A binder at this site faced a mixed chemical problem: covering exposed methionine, leucine and aromatic side chains while accommodating the charged groups of a neighbouring helix and the backbone of several loops. The target was a Leptospira protein of the polyketide cyclase/dehydrase and lipid transport family, and the binder was a 118-residue nanobody.

Target sequence: MSKTKNTKHISVTIPVAQKVAYEYLSEPKYFPEWASGLCKSISPLGNGEWSIDSPMGQLTAKFTDTNPYGILDHYVIFSPENISYNPLRIIENGEGSELIFTLFQTEGMTPEKFEEDSDWIKKDLEELKGILINKFAH

Starting nanobody: EVQLLESGGGEVQPGGSLRLSCAASGFTLSNYFMHWYRQAPGKQREWVSTITYDGGLLYAESVKGRFTISRDNAKNTLYLQMSSLRAEDTAVYYCARSPSYNPNHLVWGQGTLVTVKP

Co-folded model of the target and the binder:
């Protein structure tokens, strides 16, 4: 029986309608635009997998199918034994949206690393917010 | 203060071996993704190898089977064992730290020169 992990939910409020933001964020061809630190370019591999050109070489990404619930979960595969799960959601917040990343404290992660990763995720979400505002807010 | 200090570079014949070291201070090396990059004269800096905080090992195709990344957590030191060296391996080799697989937040060492001469 696996124990649950410590969790942080890191979020930003975005003055862009949820459906507009979701349509942009859910399309893999736009991943390089908002995940530019990881993904320089992307191309399909088939079977729901995508090749990404990253600063650490070629990696594989797997995205959640288009859905009506704002689910943007994706996986970055470094190797069969090293897969990063990225739980990402975008939900309605009035006429805008709330973008939420869930961070788990995985085995081997110290409290200091967990806090540091949380801080970096917030910065990444604020950058993504800026991108959405520039593209879609009026 | 975060510092990364590479050593072990030098001149070697083709087919030879070298071991690079990167002494880390100001942070616990095993909490981070640790990387080796290299930059040949007139070229862009390129990724060579990564060890993840949980011990996963990644290699660029050009070095796979010839280079081995490792770490000694007690000494807070990262290593790159290089073998079967070729002329195209000539470069300044850099140690780098990132908080995760996302390389936006890299911290760099000063580099150590490896020269492979005929």
């Amino acid at each position: 029986m696996s124990k649950t992990k410590n969790t942080k939910h890191i979020s930003v409020t975005i003055p862009v309608a949820q459906k507009v933001a979701y349509e942009y964020l859910s399309e893999p061809k736009y991943f390089p635009e908002w995940a530019s630190g990881l993904c320089k370019s992307i191309s399909p591999l088939g079977n729901g997998e995508w090749s990404i050109d990253s600063p650490m070489g070629q990696l594989t990404a797997k995205f959640t199918d288009t859905n009506p619930y704002g689910i943007l979960d994706h996986y970055v595969i470094f190797s069969p034994e090293n897969i990063s799960y990225n739980p990402l959601r975008i939900i309605e917040n009035g006429e805008g949206s709330e973008l939420i990343f869930t961070l788990f404290q995985t085995e081997g992660m110290t409290p200091e690393k967990f806090e540091e990763d949380s801080d970096w995720i917030k910065k990444d979400l604020e950058e993504l917010k800026g991108i959405l505002i520039n593209k879609f807010a009026h | 203060e975060v510092q990364l200090l590479e050593s072990g570079g030098g001149e070697v014949q083709p087919g030879g071996s070298l071991r690079l070291s990167c002494a880390a201070s100001g942070f616990t090396l095993s909490n981070y993704f640790m990387h080796w990059y290299r930059q040949a004269p007139g070229k862009q800096r390129e990724w060579v190898s990564t060890i993840t905080y949980d011990g996963g090992l990644l290699y660029a195709e050009s070095v796979k089977g010839r280079f081995t990344i490792s770490r000694d957590n007690a000494k807070n030191t990262l290593y790159l064992q290089m073998s079967s060296l070729r002329a195209e391996d000539t470069a300044v080799y850099y140690c780098a730290r990132s908080p995760s697989y996302n390389p936006n937040h890299l911290v760099w060492g000063q580099g150590t020169l490896v020269t492979v001469k005929p």

All structures were predicted, and every verdict on binding was computed from them rather than measured. Numbering runs sequentially along each chain, not by an antibody scheme. Each mutant was built on and compared with the incumbent, the best design up to that point.

In a word, the prediction for D54Q with N104T was better. Position 54 in CDR2 stayed at the fringe of the interface, and T104 in CDR3 lay against target G37 as the asparagine had. Some contacts elsewhere disappeared, leaving the gain unexplained. Both changes were carried forward.

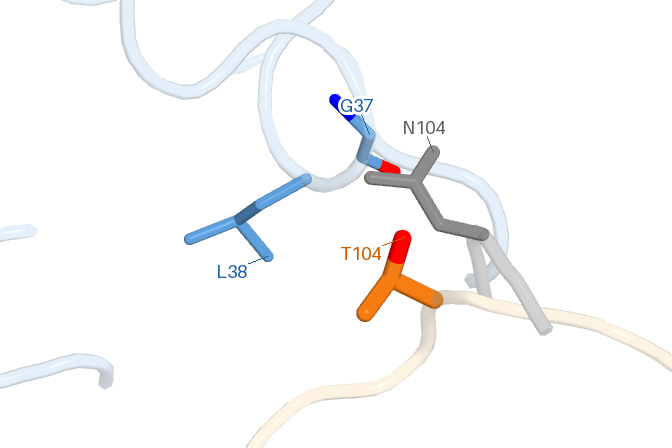
N104T beside target G37 and L38, with the old side chain gray, the new one orange and target residues blue. Each close-up shows one of several predicted models, with close polar atoms joined by dashes; a bond that most other predictions lack is treated as absent in the text.

With N31Q and P103L, the mutant ranked above the incumbent in predicted binding. In CDR1, Q31 kept its hold on target K113 and, plausibly through its extra length, hydrogen-bonded to the backbone of target G108 and T110. L103 lay against target P55 and M56 and formed a backbone-to-backbone hydrogen bond with target G37, perhaps because leucine has the amide hydrogen that proline lacks. Both were kept.

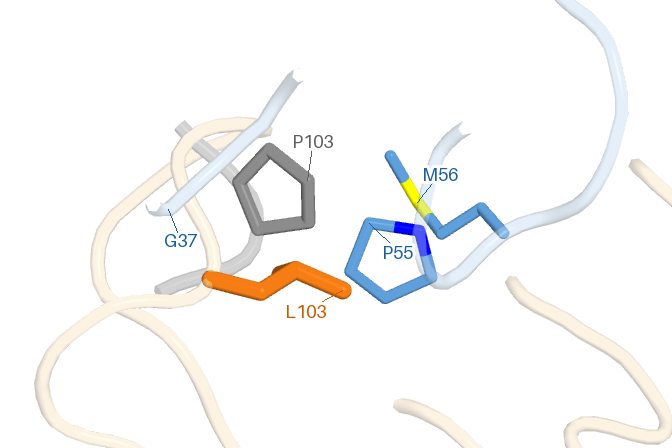
P103L with target G37, P55 and M56, the old binder laid onto the new pose.

The bottom line on T50A with Q54F was poorer predicted binding. T50 had rested on target M56, which alanine hardly reached, while F54 only grazed target N82. Reduced cover of the methionine or an exposed phenyl ring could have been responsible.

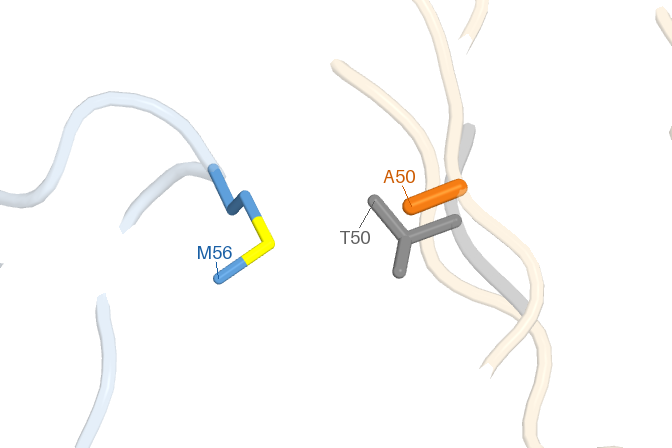
T50A beside target M56.

The mutant with G56A and N102S was a predicted hit comparable to the incumbent. A56 gained packing on target N82, but the shorter S102 lost the hydrogen bond to target D124. The effects may have cancelled, and the incumbent stayed.

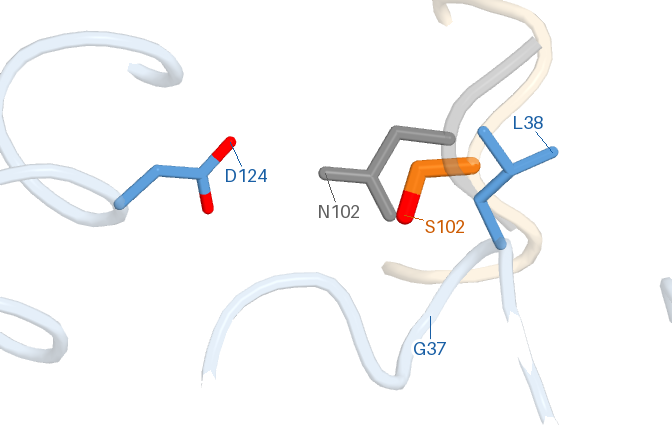
N102S with target G37, L38 and D124.

In the model, G56A with T104N appeared to leave the nanobody better at binding. The added methyl group again met target N82, this time with N102 intact, and binder T52 and L58 settled against target F78 and L59, respectively. The restored N104 only brushed target S36 and G37. Closer CDR2 packing may have helped, though neither change was tested alone. Both were retained.

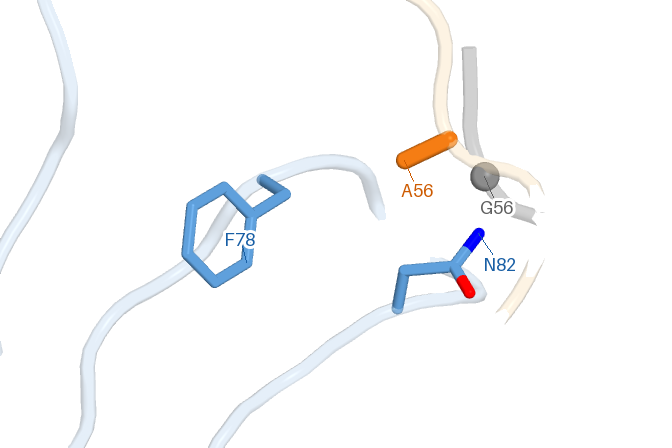
G56A with target F78 and N82.

If A56G and L103D were made, the nanobody was expected to bind worse. Glycine gave up the packing on target N82, and D103 lost leucine's contacts with target P55 and M56 along with its backbone bond to target G37. A carboxylate probably suited this nonpolar patch poorly.

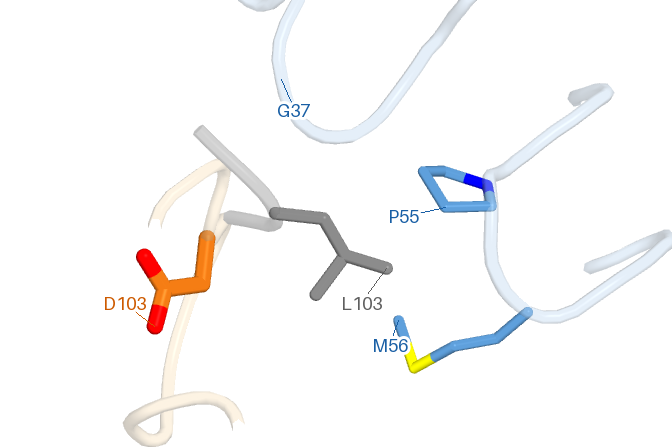
L103D with target G37, P55 and M56.

Summed up in a word, P99W with Y101F was predicted to be better. Where proline had packed only on target W120, the broad indole also covered target D117 and I121, preserving the backbone hydrogen bond to target K113. F101 traded tyrosine's hydrogen bond to target N86 for packing and stayed among target L38, V76, F78 and S84, suggesting that the hydroxyl was dispensable. Both changes entered the incumbent.

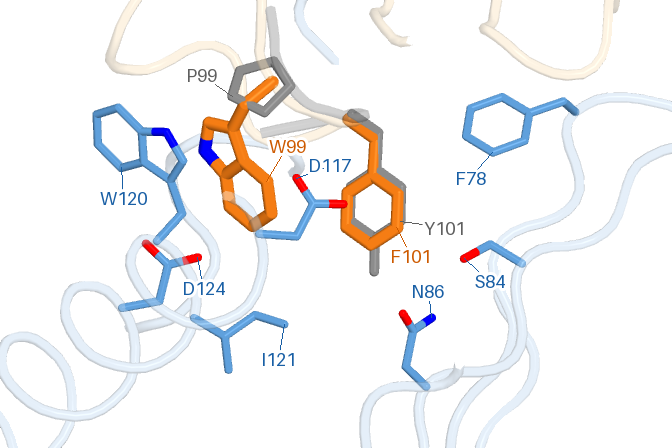
Y101F and P99W with target F78, S84, N86, D117, W120, I121 and D124.

With Q31K and F101L, predicted binding fell far below the incumbent's. Lysine lost glutamine's hydrogen bonds to the backbone of target G108 and T110. Leucine still met target L38, V76 and F78 but not S84 or N86, apparently filling less of the pocket than the ring had.

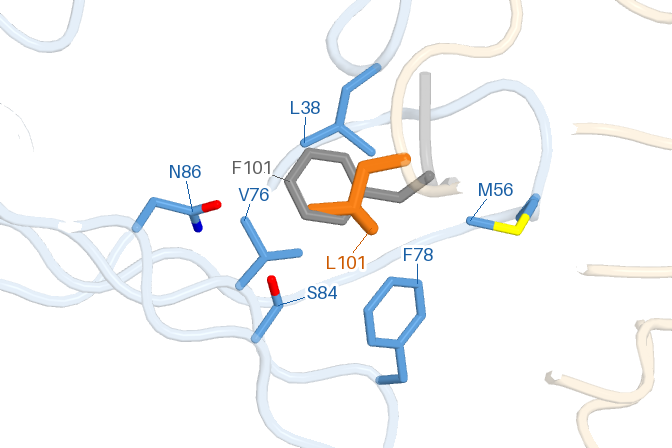
F101L with target L38, M56, V76, F78, S84 and N86.

The verdict on F101W with N102H was much poorer computed binding. W101 gained a hydrogen bond to target S84 but lost target V76, while H102 preserved the bond to target D124. Binder N104 also let go of target S36. Enlarging two adjacent residues may have crowded CDR3, although the contacts hardly explained so large a drop.

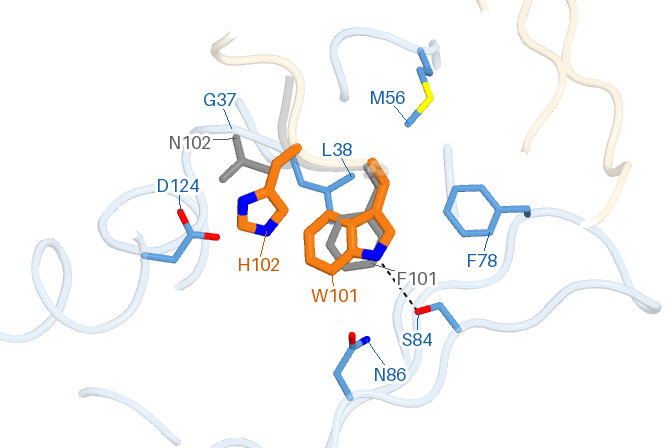
F101W and N102H with target G37, L38, M56, F78, S84, N86 and D124.

The mutant carrying Y32F and F33I was a far weaker predicted hit than the incumbent. Without its hydroxyl, residue 32 could not hydrogen-bond to target E116 and scarcely met target K113. F33 had lain across target M56 and F78, whereas isoleucine made no lasting contact. CDR1 thus lost polar and nonpolar footholds together.

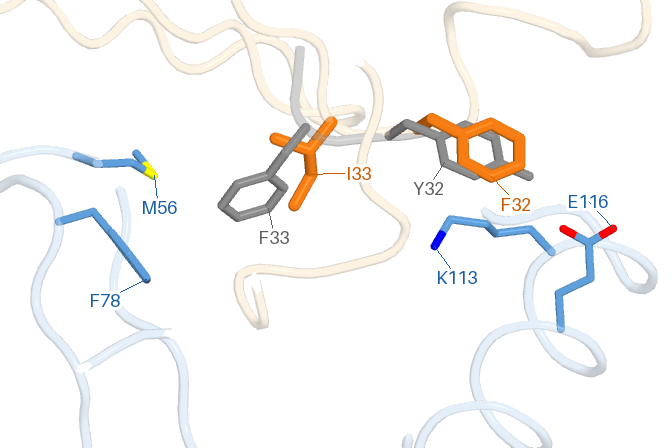
Y32F and F33I with target M56, F78, K113 and E116.

As modelled, W99G with H105W left the nanobody much worse at binding. Glycine retained none of tryptophan's contacts with the target helix. W105 simply rested on target W120 as histidine had, so an indole there seemed no substitute for one at 99.

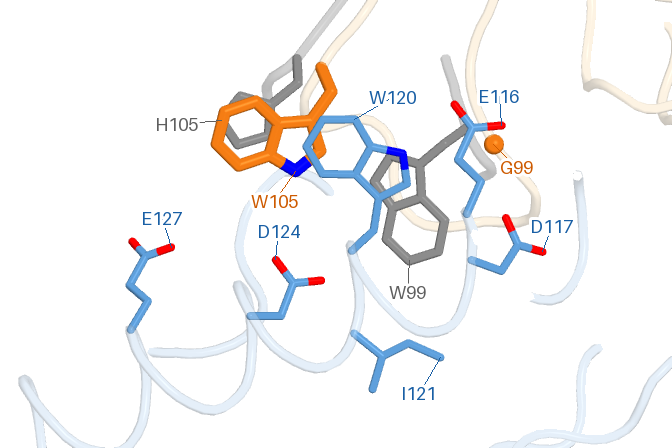
W99G and H105W with target E116, D117, W120, I121, D124 and E127.

Given W99F and N104Y, the nanobody was expected to bind worse. The smaller ring kept target W120 but packed on target K113 and E116 in place of D117 and I121. Y104 reached target P55 and M56 and lost the hydrogen bond to target S36. The whole pose shifted, making the two effects hard to separate.

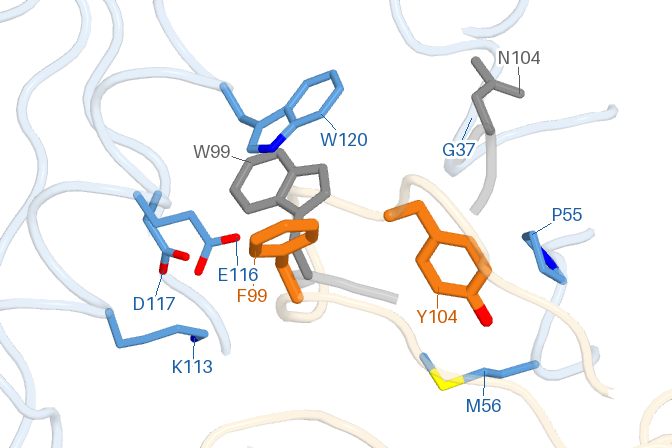
W99F and N104Y with target G37, P55, M56, K113, E116, D117 and W120.

In brief, the prediction for F33L with R97K was far worse. L33 held target M56 but lost F78, consistent with a need for ring-to-ring contact there. Lysine, like arginine, only skimmed target E116, so any cost at 97 was not evident from its contacts.

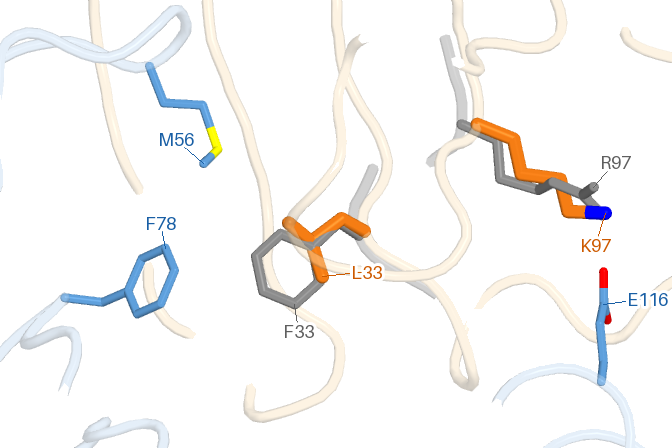
F33L and R97K with target M56, F78 and E116.

With L103W and N104T, the mutant was predicted to rank far below the incumbent as a binder. Tryptophan reached target L38 and F78 but gave up target P55 and the backbone bond to target G37, while T104 lost the hydrogen bond to target S36. The added bulk may have disturbed the pairing of the two loops.

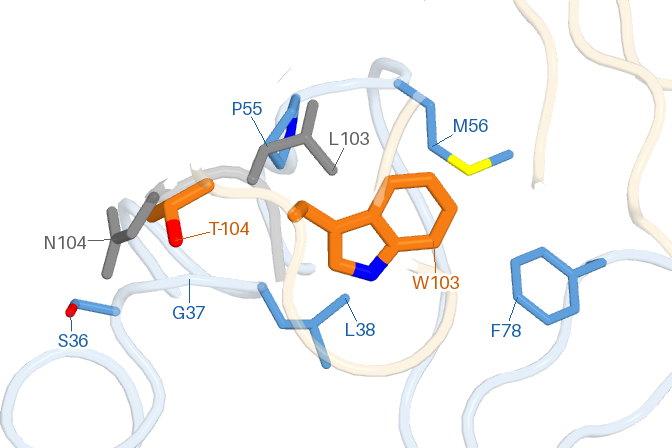
L103W and N104T with target S36, G37, L38, P55, M56 and F78.

The upshot of Y32W with L103K was much poorer predicted binding. No reliable pose emerged, so new contacts could not be assigned. The changes removed the hydroxyl that had bonded to target E116 and put a charge where leucine had met target P55 and M56, either of which might have mattered.

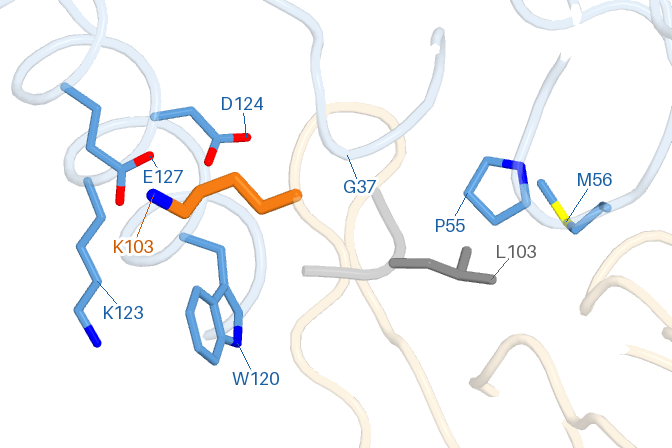
L103K with target G37, P55, M56, W120, K123, D124 and E127, the mutant laid onto the earlier design's pose.

The nanobody with A56V and R97N was a weaker modelled hit than the incumbent. Valine kept target N82 and added target F78, but binder L58 lost target L59. N97 lacked even arginine's marginal contact with target E116. Crowding in CDR2 or the loss of a positive charge near that glutamate were both plausible causes.

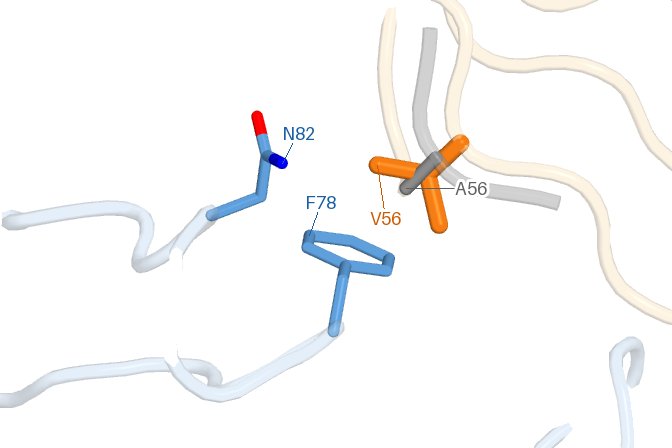
A56V with target F78 and N82.

In the model, Q31K with F101N appeared to leave binding worse. Lysine again lost the bonds to target G108 and T110, and N101 kept only target L38 and F78. The decline was milder than with Q31K and F101L, a difference that neither hydrophobicity nor the contacts at 101 explained.

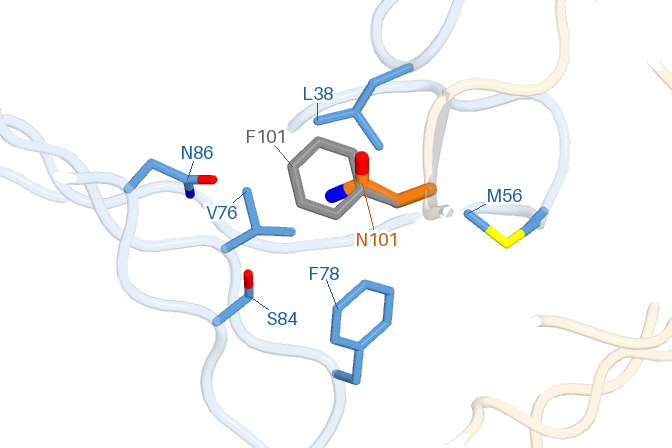
F101N with target L38, M56, V76, F78, S84 and N86.

If H35R and W99L were made, binding was expected to be far worse. R35 exchanged packing on target M56 for a hydrogen bond to the backbone of target P55, bringing charge to a nonpolar patch. L99 retained only target W120, apparently being too small to span the helix surface as tryptophan had.

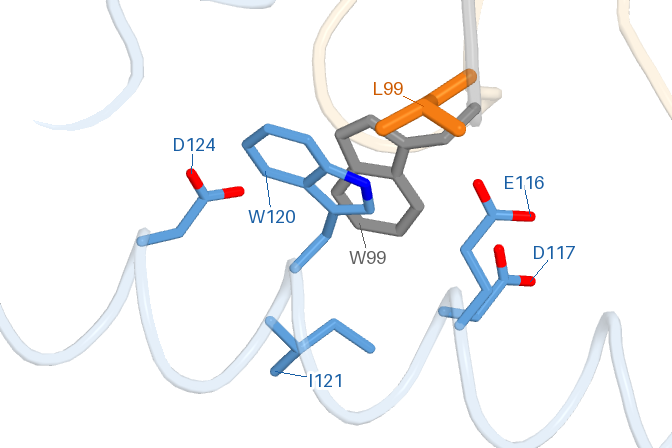
W99L with target E116, D117, W120, I121 and D124.

The best design overall was the incumbent established by P99W and Y101F. It differed from the start by N31Q, D54Q, G56A, P99W, Y101F and P103L, ranked far above it in predicted binding, and had a confidently modelled interface.

Final nanobody: EVQLLESGGGEVQPGGSLRLSCAASGFTLSQYFMHWYRQAPGKQREWVSTITYQGALLYAESVKGRFTISRDNAKNTLYLQMSSLRAEDTAVYYCARSWSFNLNHLVWGQGTLVTVKP

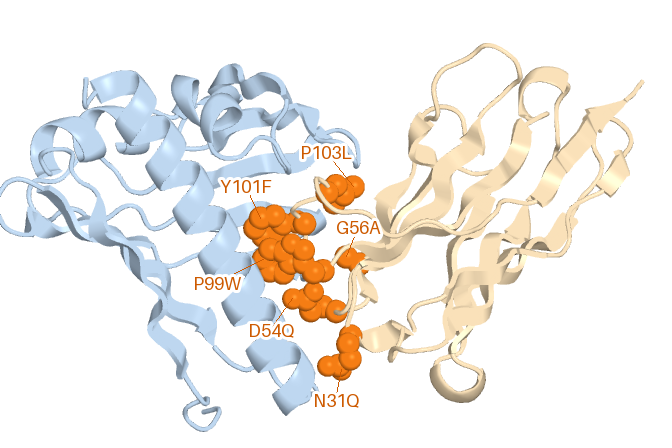
The final complex, with the target pale blue, the binder pale orange and side chains that differ from the start as orange spheres.

Because changes came in pairs, preferences at single positions remained inferences. In CDR3, the predictions favored tryptophan at 99 across target D117, W120 and I121, phenylalanine at 101 in the pocket around target L38, V76 and F78, and a medium-sized aliphatic residue at 103 against target P55 and M56, its backbone bonded to target G37. An aromatic ring at binder 33, supported by binder H35, W47, T50 and L58, covered the patch formed by target M56 and F78, while a small alanine at binder 56 met target N82.

Around this core, the predictions favored neutral hydrogen-bonding side chains: Q31 for the backbone of target G108 and T110, Y32 for target E116, N104 for target S36 and, less clearly, N102 for target D124. They disfavored mutants that introduced charge at binder 31, 35 or 103, shrank the residues at 33, 50, 99 or 101, removed the hydroxyl at 32, replaced R97, or placed tryptophan at 101 or 103.